# Designing a minibinder for a Bradyrhizobium PH domain-containing protein

The target is a PH domain-containing protein from Bradyrhizobium, possibly just one domain of the full chain.

Target sequence: MAKARGWQRRFDDPIELPEGRALVTLHDAATYITALPKTEAAAKEWQTAISELMLAVELNRPTMLARIGFMQALNRYKVREFNPDRKDHH

Its binding site combines a loop (K3 and R5 to Q8) with a helical surface. Target residues W7, A30, I33, I50, L53, M54 and V57 offer nonpolar surface, while H27, T31, T34, K38, Q47 and E58 supply polar or charged groups.

The starting binder has 87 residues and meets the site with two helices and a loop.

Starting sequence: SPEEDRRELRAFVRFLRVAADSFRLQVRELQREVGSPRAARRIRREKKREFRRELRALIDYFIEDFPLAEEDARGVERYYERLVADQ

Co-folded model of the target and the binder:
Amino acid sequence: MAKARGWQRRFDDPIELPEGRALVTLHDAATYITALPKTEAAAKEWQTAISELMLAVELNRPTMLARIGFMQALNRYKVREFNPDRKDHH
Amino acid sequence: SPEEDRRELRAFVRFLRVAADSFRLQVRELQREVGSPRAARRIRREKKREFRRELRALIDYFIEDFPLAEEDARGVERYYERLVADQ
């Protein structure tokens, strides 16, 4: 059975980083966040990702929510820069 | 390996600081929304209590997943106390 709680819980699908490494566990995601510049970590998207990661650990919430928030933070510049037209967002 | 365990611990300790910074931002935002000094003080008090509880849980889960030598465990506990006191 998969680990049911704590920092070693795994994402259903690993988070693939642009440099090719994958984040497999909640601990891996937390570790990645510590390497961000302080100004980046303060962004709303990263604040949401941090909160959802903490809730996944503390309250054993679904890891999918933490994964979604994390991906939104990773991609925040791409969505903002690439989207001159709101139709692509839905 | 002991070197890998120390790396994981150092990363986790850094994450606790990230959590503390995130908490301060969250409190500031909530206080901005209420506009009353009395309500702002109540929010800080309540959120500080929540932060203490959350941080305790995060540490307990880390120790469960990554058993620590006694010296390292004491260091984490001292750091926890400092983070809570600073809020």
């Amino acid at each position: 059975m998969a680990k049911a709680r704590g920092w070693q819980r795994r994402f259903d699908d690993p988070i693939e980083l642009p440099e090719g490494r994958a984040l497999v566990t909640l601990h891996d995601a937390a570790t990645y966040i510590t390497a961000l510049p302080k100004t980046e970590a303060a962004a709303k998207e990263w604040q949401t990702a941090i909160s959802e990661l903490m809730l996944a650990v503390e309250l054993n919430r679904p890891t999918m929510l933490a994964r979604i928030g994390f991906m939104q933070a990773l991609n925040r510049y791409k969505v903002r820069e690439f989207n001159p037209d709101r139709k692509d967002h839905h | 390996s002991p070197e890998e365990d120390r790396r994981e611990l150092r990363a986790f300790v850094r994450f606790l600081r990230v959590a503390a910074d995130s908490f301060r931002l969250q409190v500031r935002e909530l206080q901005r929304e209420v506009g009353s000094p009395r309500a702002a003080r109540r929010i800080r008090r309540e959120k500080k209590r929540e932060f203490r509880r959350e941080l305790r849980a995060l540490i307990d889960y880390f120790i469960e997943d990554f058993p620590l030598a006694e010296e390292d465990a004491r260091g984490v506990e001292r750091y926890y106390e400092r983070l809570v006191a600073d809020q």

All structures and binding outcomes here are predictions from modeled target–binder complexes, not measurements. Each variant is compared with its parent, the best design so far. Residues belong to the binder unless marked as the target's.

## Variant 1: L58->K

L58->K is predicted to render the binder far less potent than its parent. On helix 2, leucine rests against target W7, M54 and V57 and makes a backbone hydrogen bond with that tryptophan. Lysine yields no reliable binding arrangement, probably because burying a charge among these nonpolar groups is costly. L58 stays.

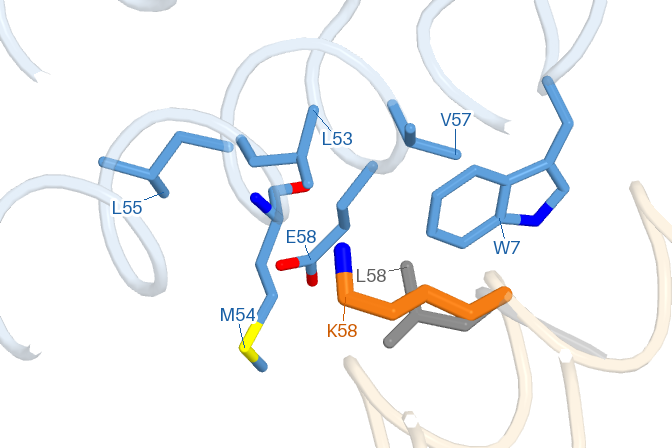
L58->K overlaid on the parent's pose, with the old side chain gray, the new one orange, and target W7, M54, V57 and their neighbors blue. These views use one predicted model apiece and draw its polar contacts as dashes; the text counts only contacts that most of the models share.

## Variant 2: F23->H and E29->A

F23->H with E29->A versus the parent: stronger predicted binding. Both sit on helix 1. Position 23 has no lasting target contact before or after, and alanine gives up only the glutamate's glancing touch on target K44. The contacts do not explain the gain, and neither replacement can be credited alone. Both are carried forward.

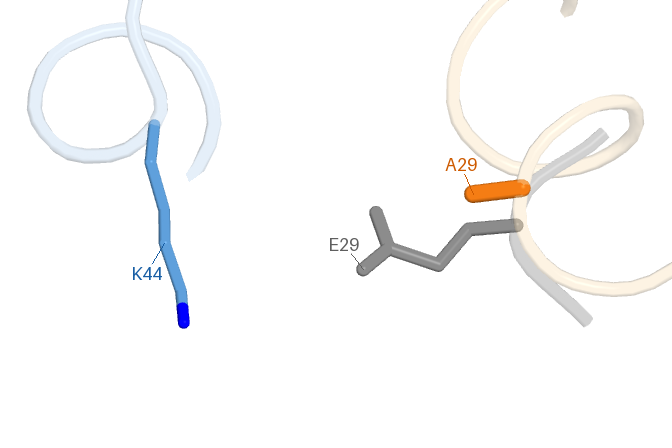
E29->A beside target K44.

## Variant 3: A11->S and S22->D

The binding outlook for A11->S with S22->D is likely very negative. On helix 1, position 11 exchanges packing against target T31 for a hydrogen bond, while position 22 shifts from target I50 to Q47. Elsewhere, F15 and V18 lose contact with target T34, and R17 moves away from the like-charged target K38. The lost packing may outweigh the polar gains. Neither replacement is kept.

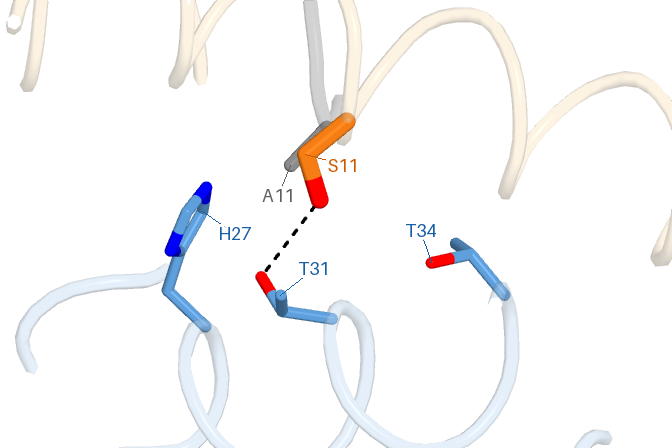
A11->S with target H27, T31 and T34.

## Variant 4: E8->H and F66->S

The complex carrying E8->H and F66->S is predicted to hold together less tightly than the parent's. On helix 1, histidine keeps the packing and backbone hydrogen bond to target H27 but loses the side-chain bond. In the loop, serine abandons phenylalanine's contacts with target Q8 and H27. D65 also loses its salt bridge to target K3. Either replacement could be responsible, and both are dropped.

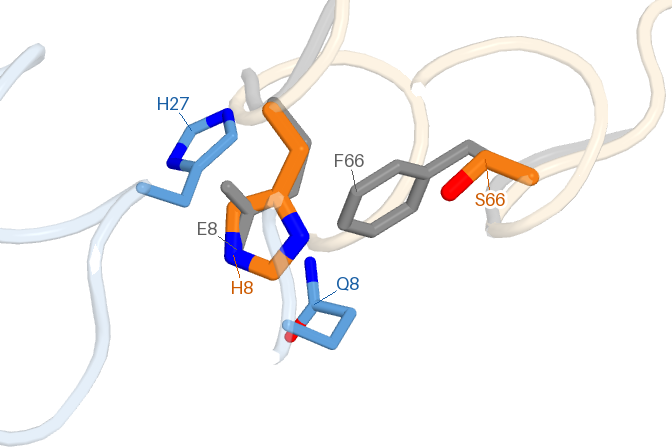
E8->H and F66->S near target Q8 and H27.

## Variant 5: F15->I and R53->K

F15->I with R53->K is expected to make the binder much less potent than its parent. F15, on helix 1, nestles among target W7, A30, T34, L53 and M54, whereas R53, on helix 2, only grazes target E58. The variant cannot be placed with confidence. Losing the ring looks the likelier cause, though this pair cannot establish that. The parent stands.

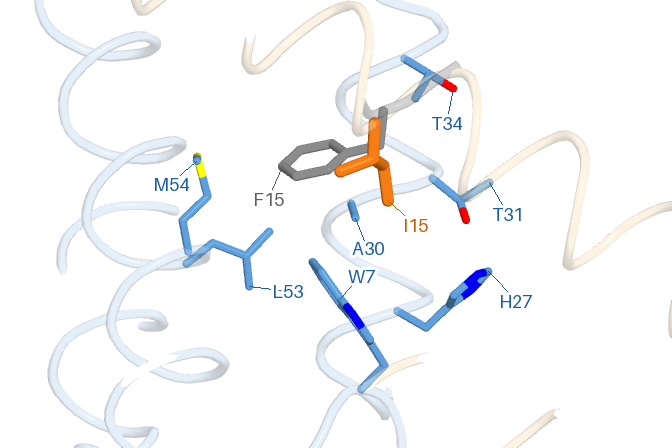
F15->I superimposed on the parent's pose, with target residues including W7, A30, L53 and M54.

## Variant 6: F15->M and L25->H

F15->M with L25->H versus the parent: far weaker, as modeled. A flexible chain replaces F15's flat ring, and farther along helix 1, polar histidine replaces a leucine that touches target A42 and Q47. No dependable complex emerges. Either change could disturb nonpolar packing, and neither is retained.

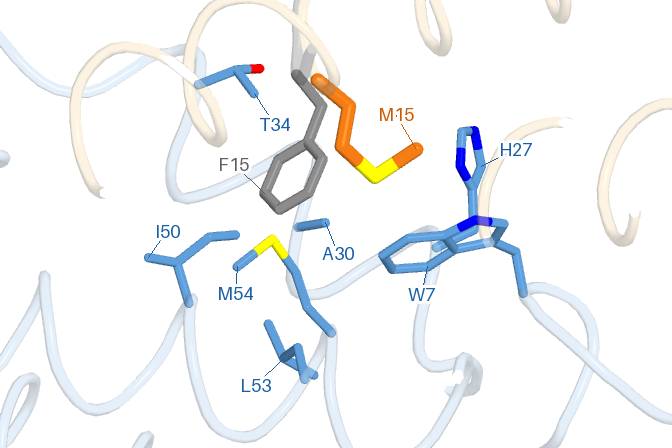
F15->M among target residues including W7, I50, L53 and M54.

## Variant 7: F15->I

For F15->I alone, the predicted binding outlook is strongly negative. Even with R53 intact, the ring's broad contacts give way to an uncertain placement, so this replacement is damaging by itself. Isoleucine is hydrophobic, but its shorter, branched shape probably cannot span the space between target W7 and the helical surface. F15 stays.

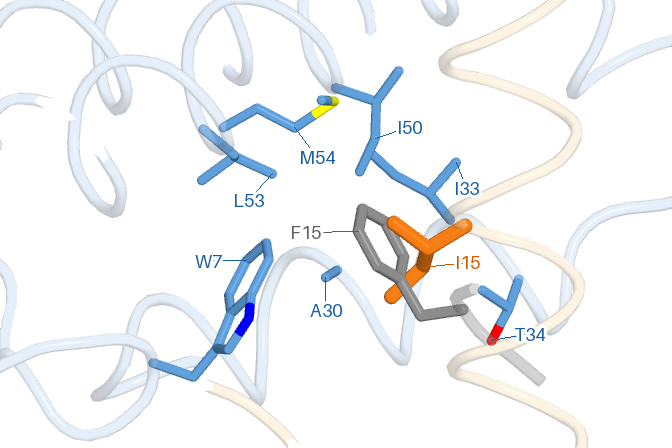
F15->I with target W7, A30, I33, T34, I50, L53 and M54.

## Variant 8: E8->V and F66->T

With E8->V and F66->T, the binder is expected to grip the target far less tightly than the parent does. Both original side chains lean on target H27, and F66 also reaches target Q8. The smaller, branched replacements give no convincing bound structure, perhaps because they cover this patch poorly. Their effects cannot be separated, and both are discarded.

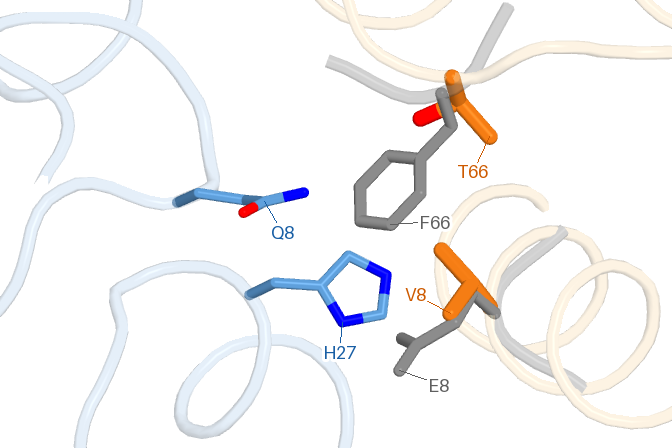
E8->V and F66->T laid over the parent's pose, beside target Q8 and H27.

## Variant 9: E8->A

E8->A may render the binder more potent than its parent, according to the prediction. Alanine retains the backbone hydrogen bond to target H27 while surrendering the side-chain bond and packing. Meanwhile, F15 gains contact with target I33. A small residue here may let helix 1 seat that ring better, so losing a hydrogen bond need not be a net cost. E8->A joins F23->H and E29->A in the parent.

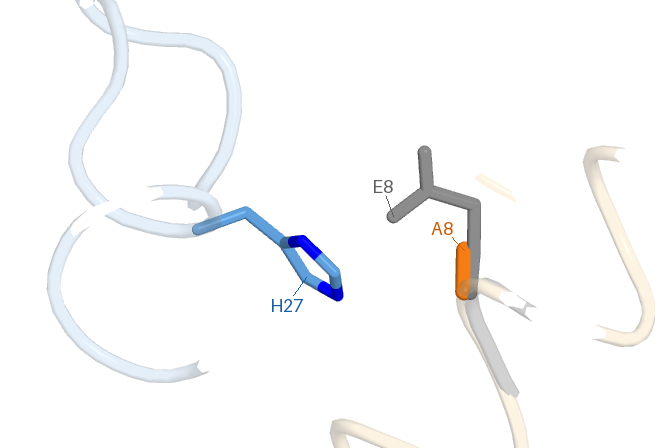
E8->A next to target H27.

## Variant 10: F15->L

F15->L versus the parent: much weaker computed binding. The parent's ring contacts target W7, A30, I33, T34, I50, L53 and M54, but leucine produces no trustworthy fit. Together with the isoleucine and methionine variants, this suggests that the pocket needs aromatic size and shape as well as hydrophobicity. The parent is unchanged.

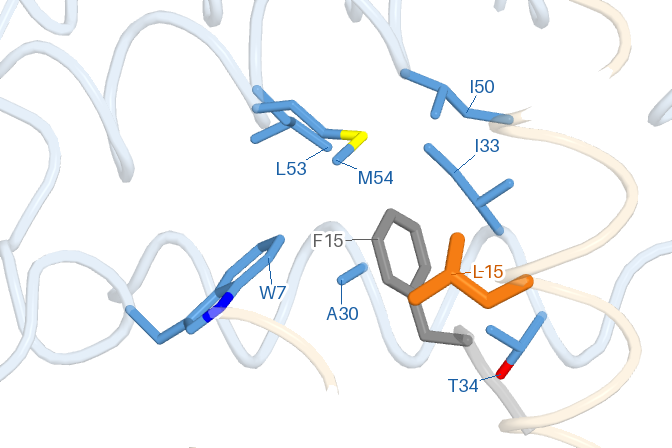
F15->L amid target W7, A30, I33, T34, I50, L53 and M54.

## Variant 11: F66->Q

The binding outlook for F66->Q is likely to be sharply negative. Phenylalanine lies against target Q8 and H27, and with glutamine the binder's position becomes uncertain. A flexible amide probably cannot substitute for the ring's broad face. Losing that face could also account for the earlier serine and threonine results, although those variants changed position 8 too. F66 stays.

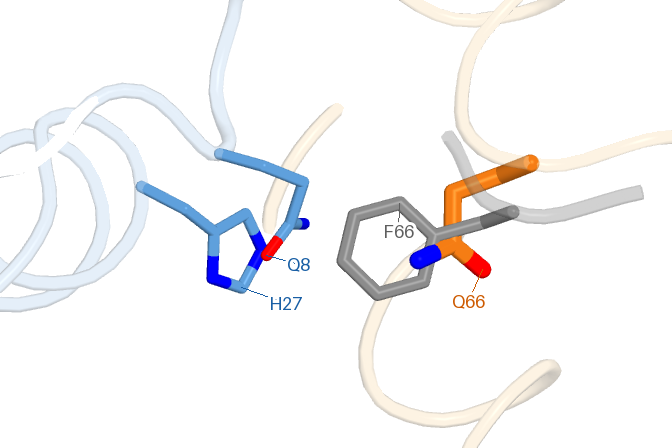
F66->Q alongside target Q8 and H27.

## Variant 12: L25->F and E54->Y

The modeled complex with L25->F and E54->Y is much less tightly bound than the parent's. Leucine's packing against target A42 becomes a faint brush with target A42 and Q47. On helix 2, tyrosine keeps contact with target M54 and E58, adds target L55 and removes a like-charge pairing. D65 gains a backbone hydrogen bond to target Q8. These mostly favorable-looking changes do not explain so large a decline. Both replacements are dropped.

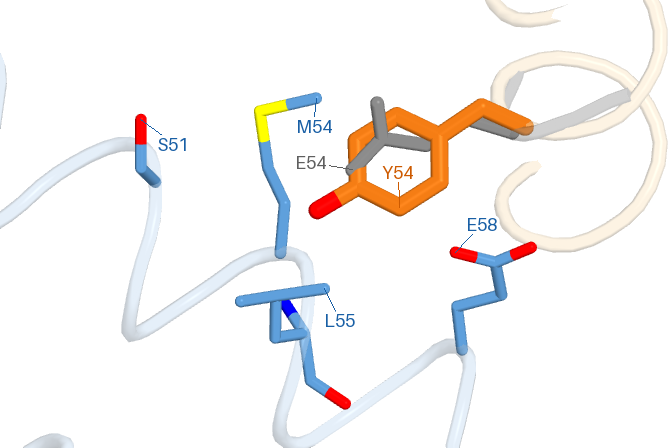
E54->Y with target S51, M54, L55 and E58.

## Variant 13: Y61->I

Y61->I is predicted to leave the binder about as potent as its parent. This helix 2 position still touches target G6 and V57 but trades target R5 for W7. L58 picks up target E58, while F15 loses target T34. The exchanges may balance, suggesting that a ring is optional at position 61. With no clear gain, Y61 remains.

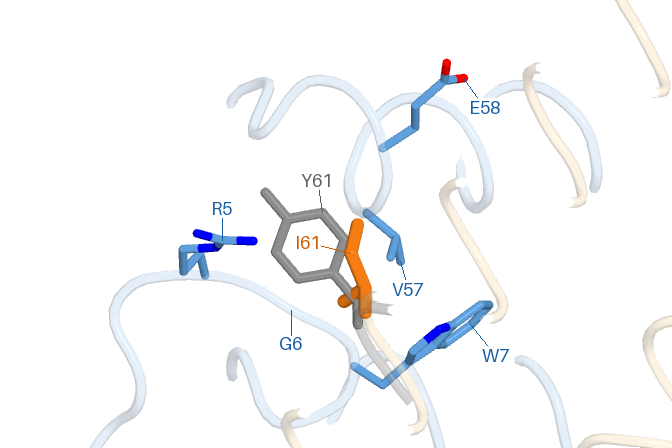
Y61->I near target R5, G6, W7, V57 and E58.

## Variant 14: A11->E and E54->Q

A11->E with E54->Q versus the parent: roughly equivalent in predicted binding. E11 keeps contact with target T31 and adds a hydrogen bond to target T34. Q54 preserves packing against target M54 and E58, replacing charge repulsion with a hydrogen bond to the latter. Again, L58 gains target E58 and F15 loses target T34. The new bonds may merely repay the cost of stripping water from polar groups. Neither replacement is adopted.

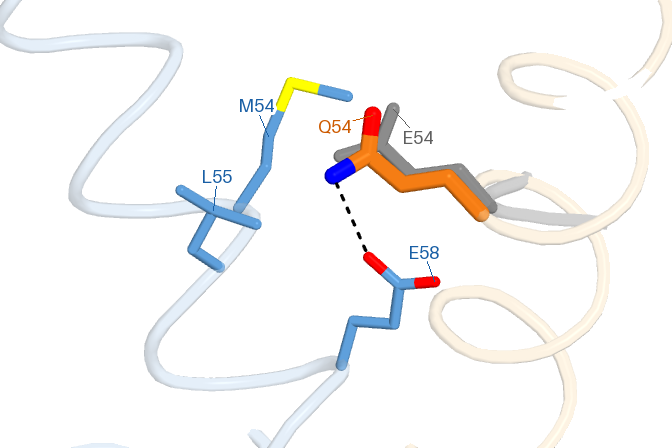
E54->Q beside target M54, L55 and E58.

## Variant 15: E54->F and D65->E

For E54->F with D65->E, the computed binding outlook is very negative. E54 lies against target M54 and E58. D65, also on helix 2, forms a salt bridge with target K3 and hydrogen bonds to the backbone of target W7 and Q8. The variant has no reliable placement. Glutamate's extra length may upset that network, but a ring at position 54 could also be responsible. The parent stands.

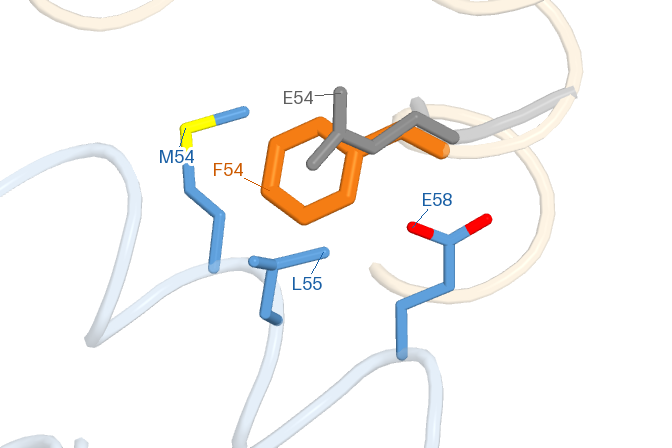
E54->F overlaid on the parent's pose, with target M54, L55 and E58.

## Variant 16: A19->E

The A19->E variant is predicted to form a far looser complex than the parent. On helix 1, alanine's methyl group sits against target M54. Glutamate gives no well-defined binding mode, plausibly because it forces bulk and charge into a close nonpolar contact. A19 stays.

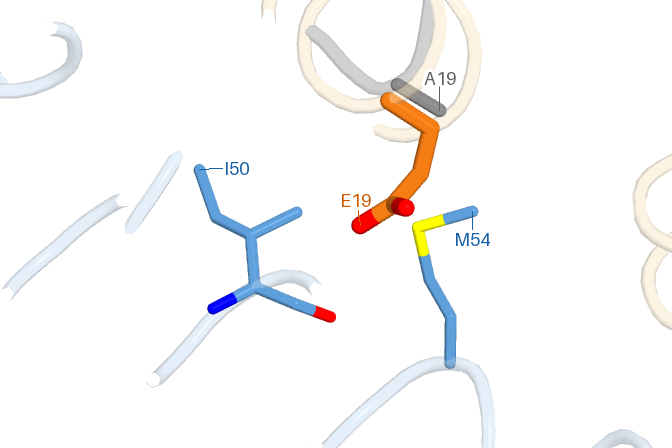
A19->E superimposed on the parent's pose, near target I50 and M54.

## What this target wants from a binder

The best design is variant 9, carrying E8->A, F23->H and E29->A. Its predicted binding is far better than the start's, and its interface is modeled with confidence.

Final sequence: SPEEDRRALRAFVRFLRVAADSHRLQVRALQREVGSPRAARRIRREKKREFRRELRALIDYFIEDFPLAEEDARGVERYYERLVADQ

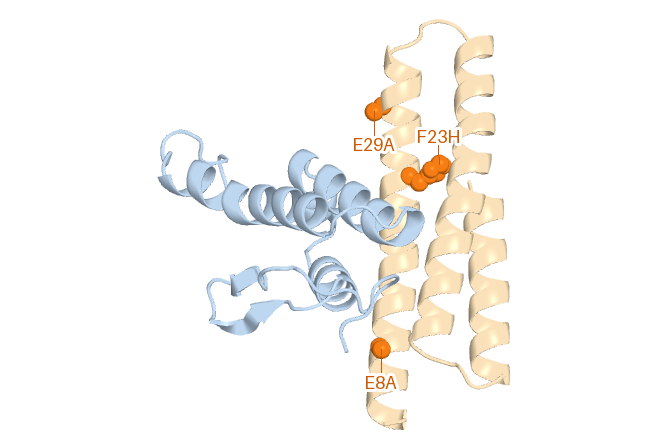
The final complex, with the target pale blue, the binder pale orange, and the side chains from E8->A, F23->H and E29->A as orange spheres.

The predictions favor a nonpolar center: phenylalanine at 15 between target W7 and the helical surface, leucine at 58 against target W7, M54 and V57, and a small alanine at 19. Near target H27, they favor phenylalanine at 66 and alanine at 8. H23 and A29 are favored as a pair, for reasons the contacts do not reveal.

Polar links complete the modeled interface: D65 to the target loop, D21 to target K38 and S22 to target Q47, although no variant isolates their contributions. Position 61 tolerates isoleucine, and E11 with Q54 is accepted without clear benefit.

The predictions argue against lysine at 58, glutamate at 19, and removing the ring at 15 or 66. Aromatic residues at 54 deserve caution, though they appear only alongside other replacements. Overall, preserving well-fitted nonpolar packing is favored over simply adding hydrogen bonds.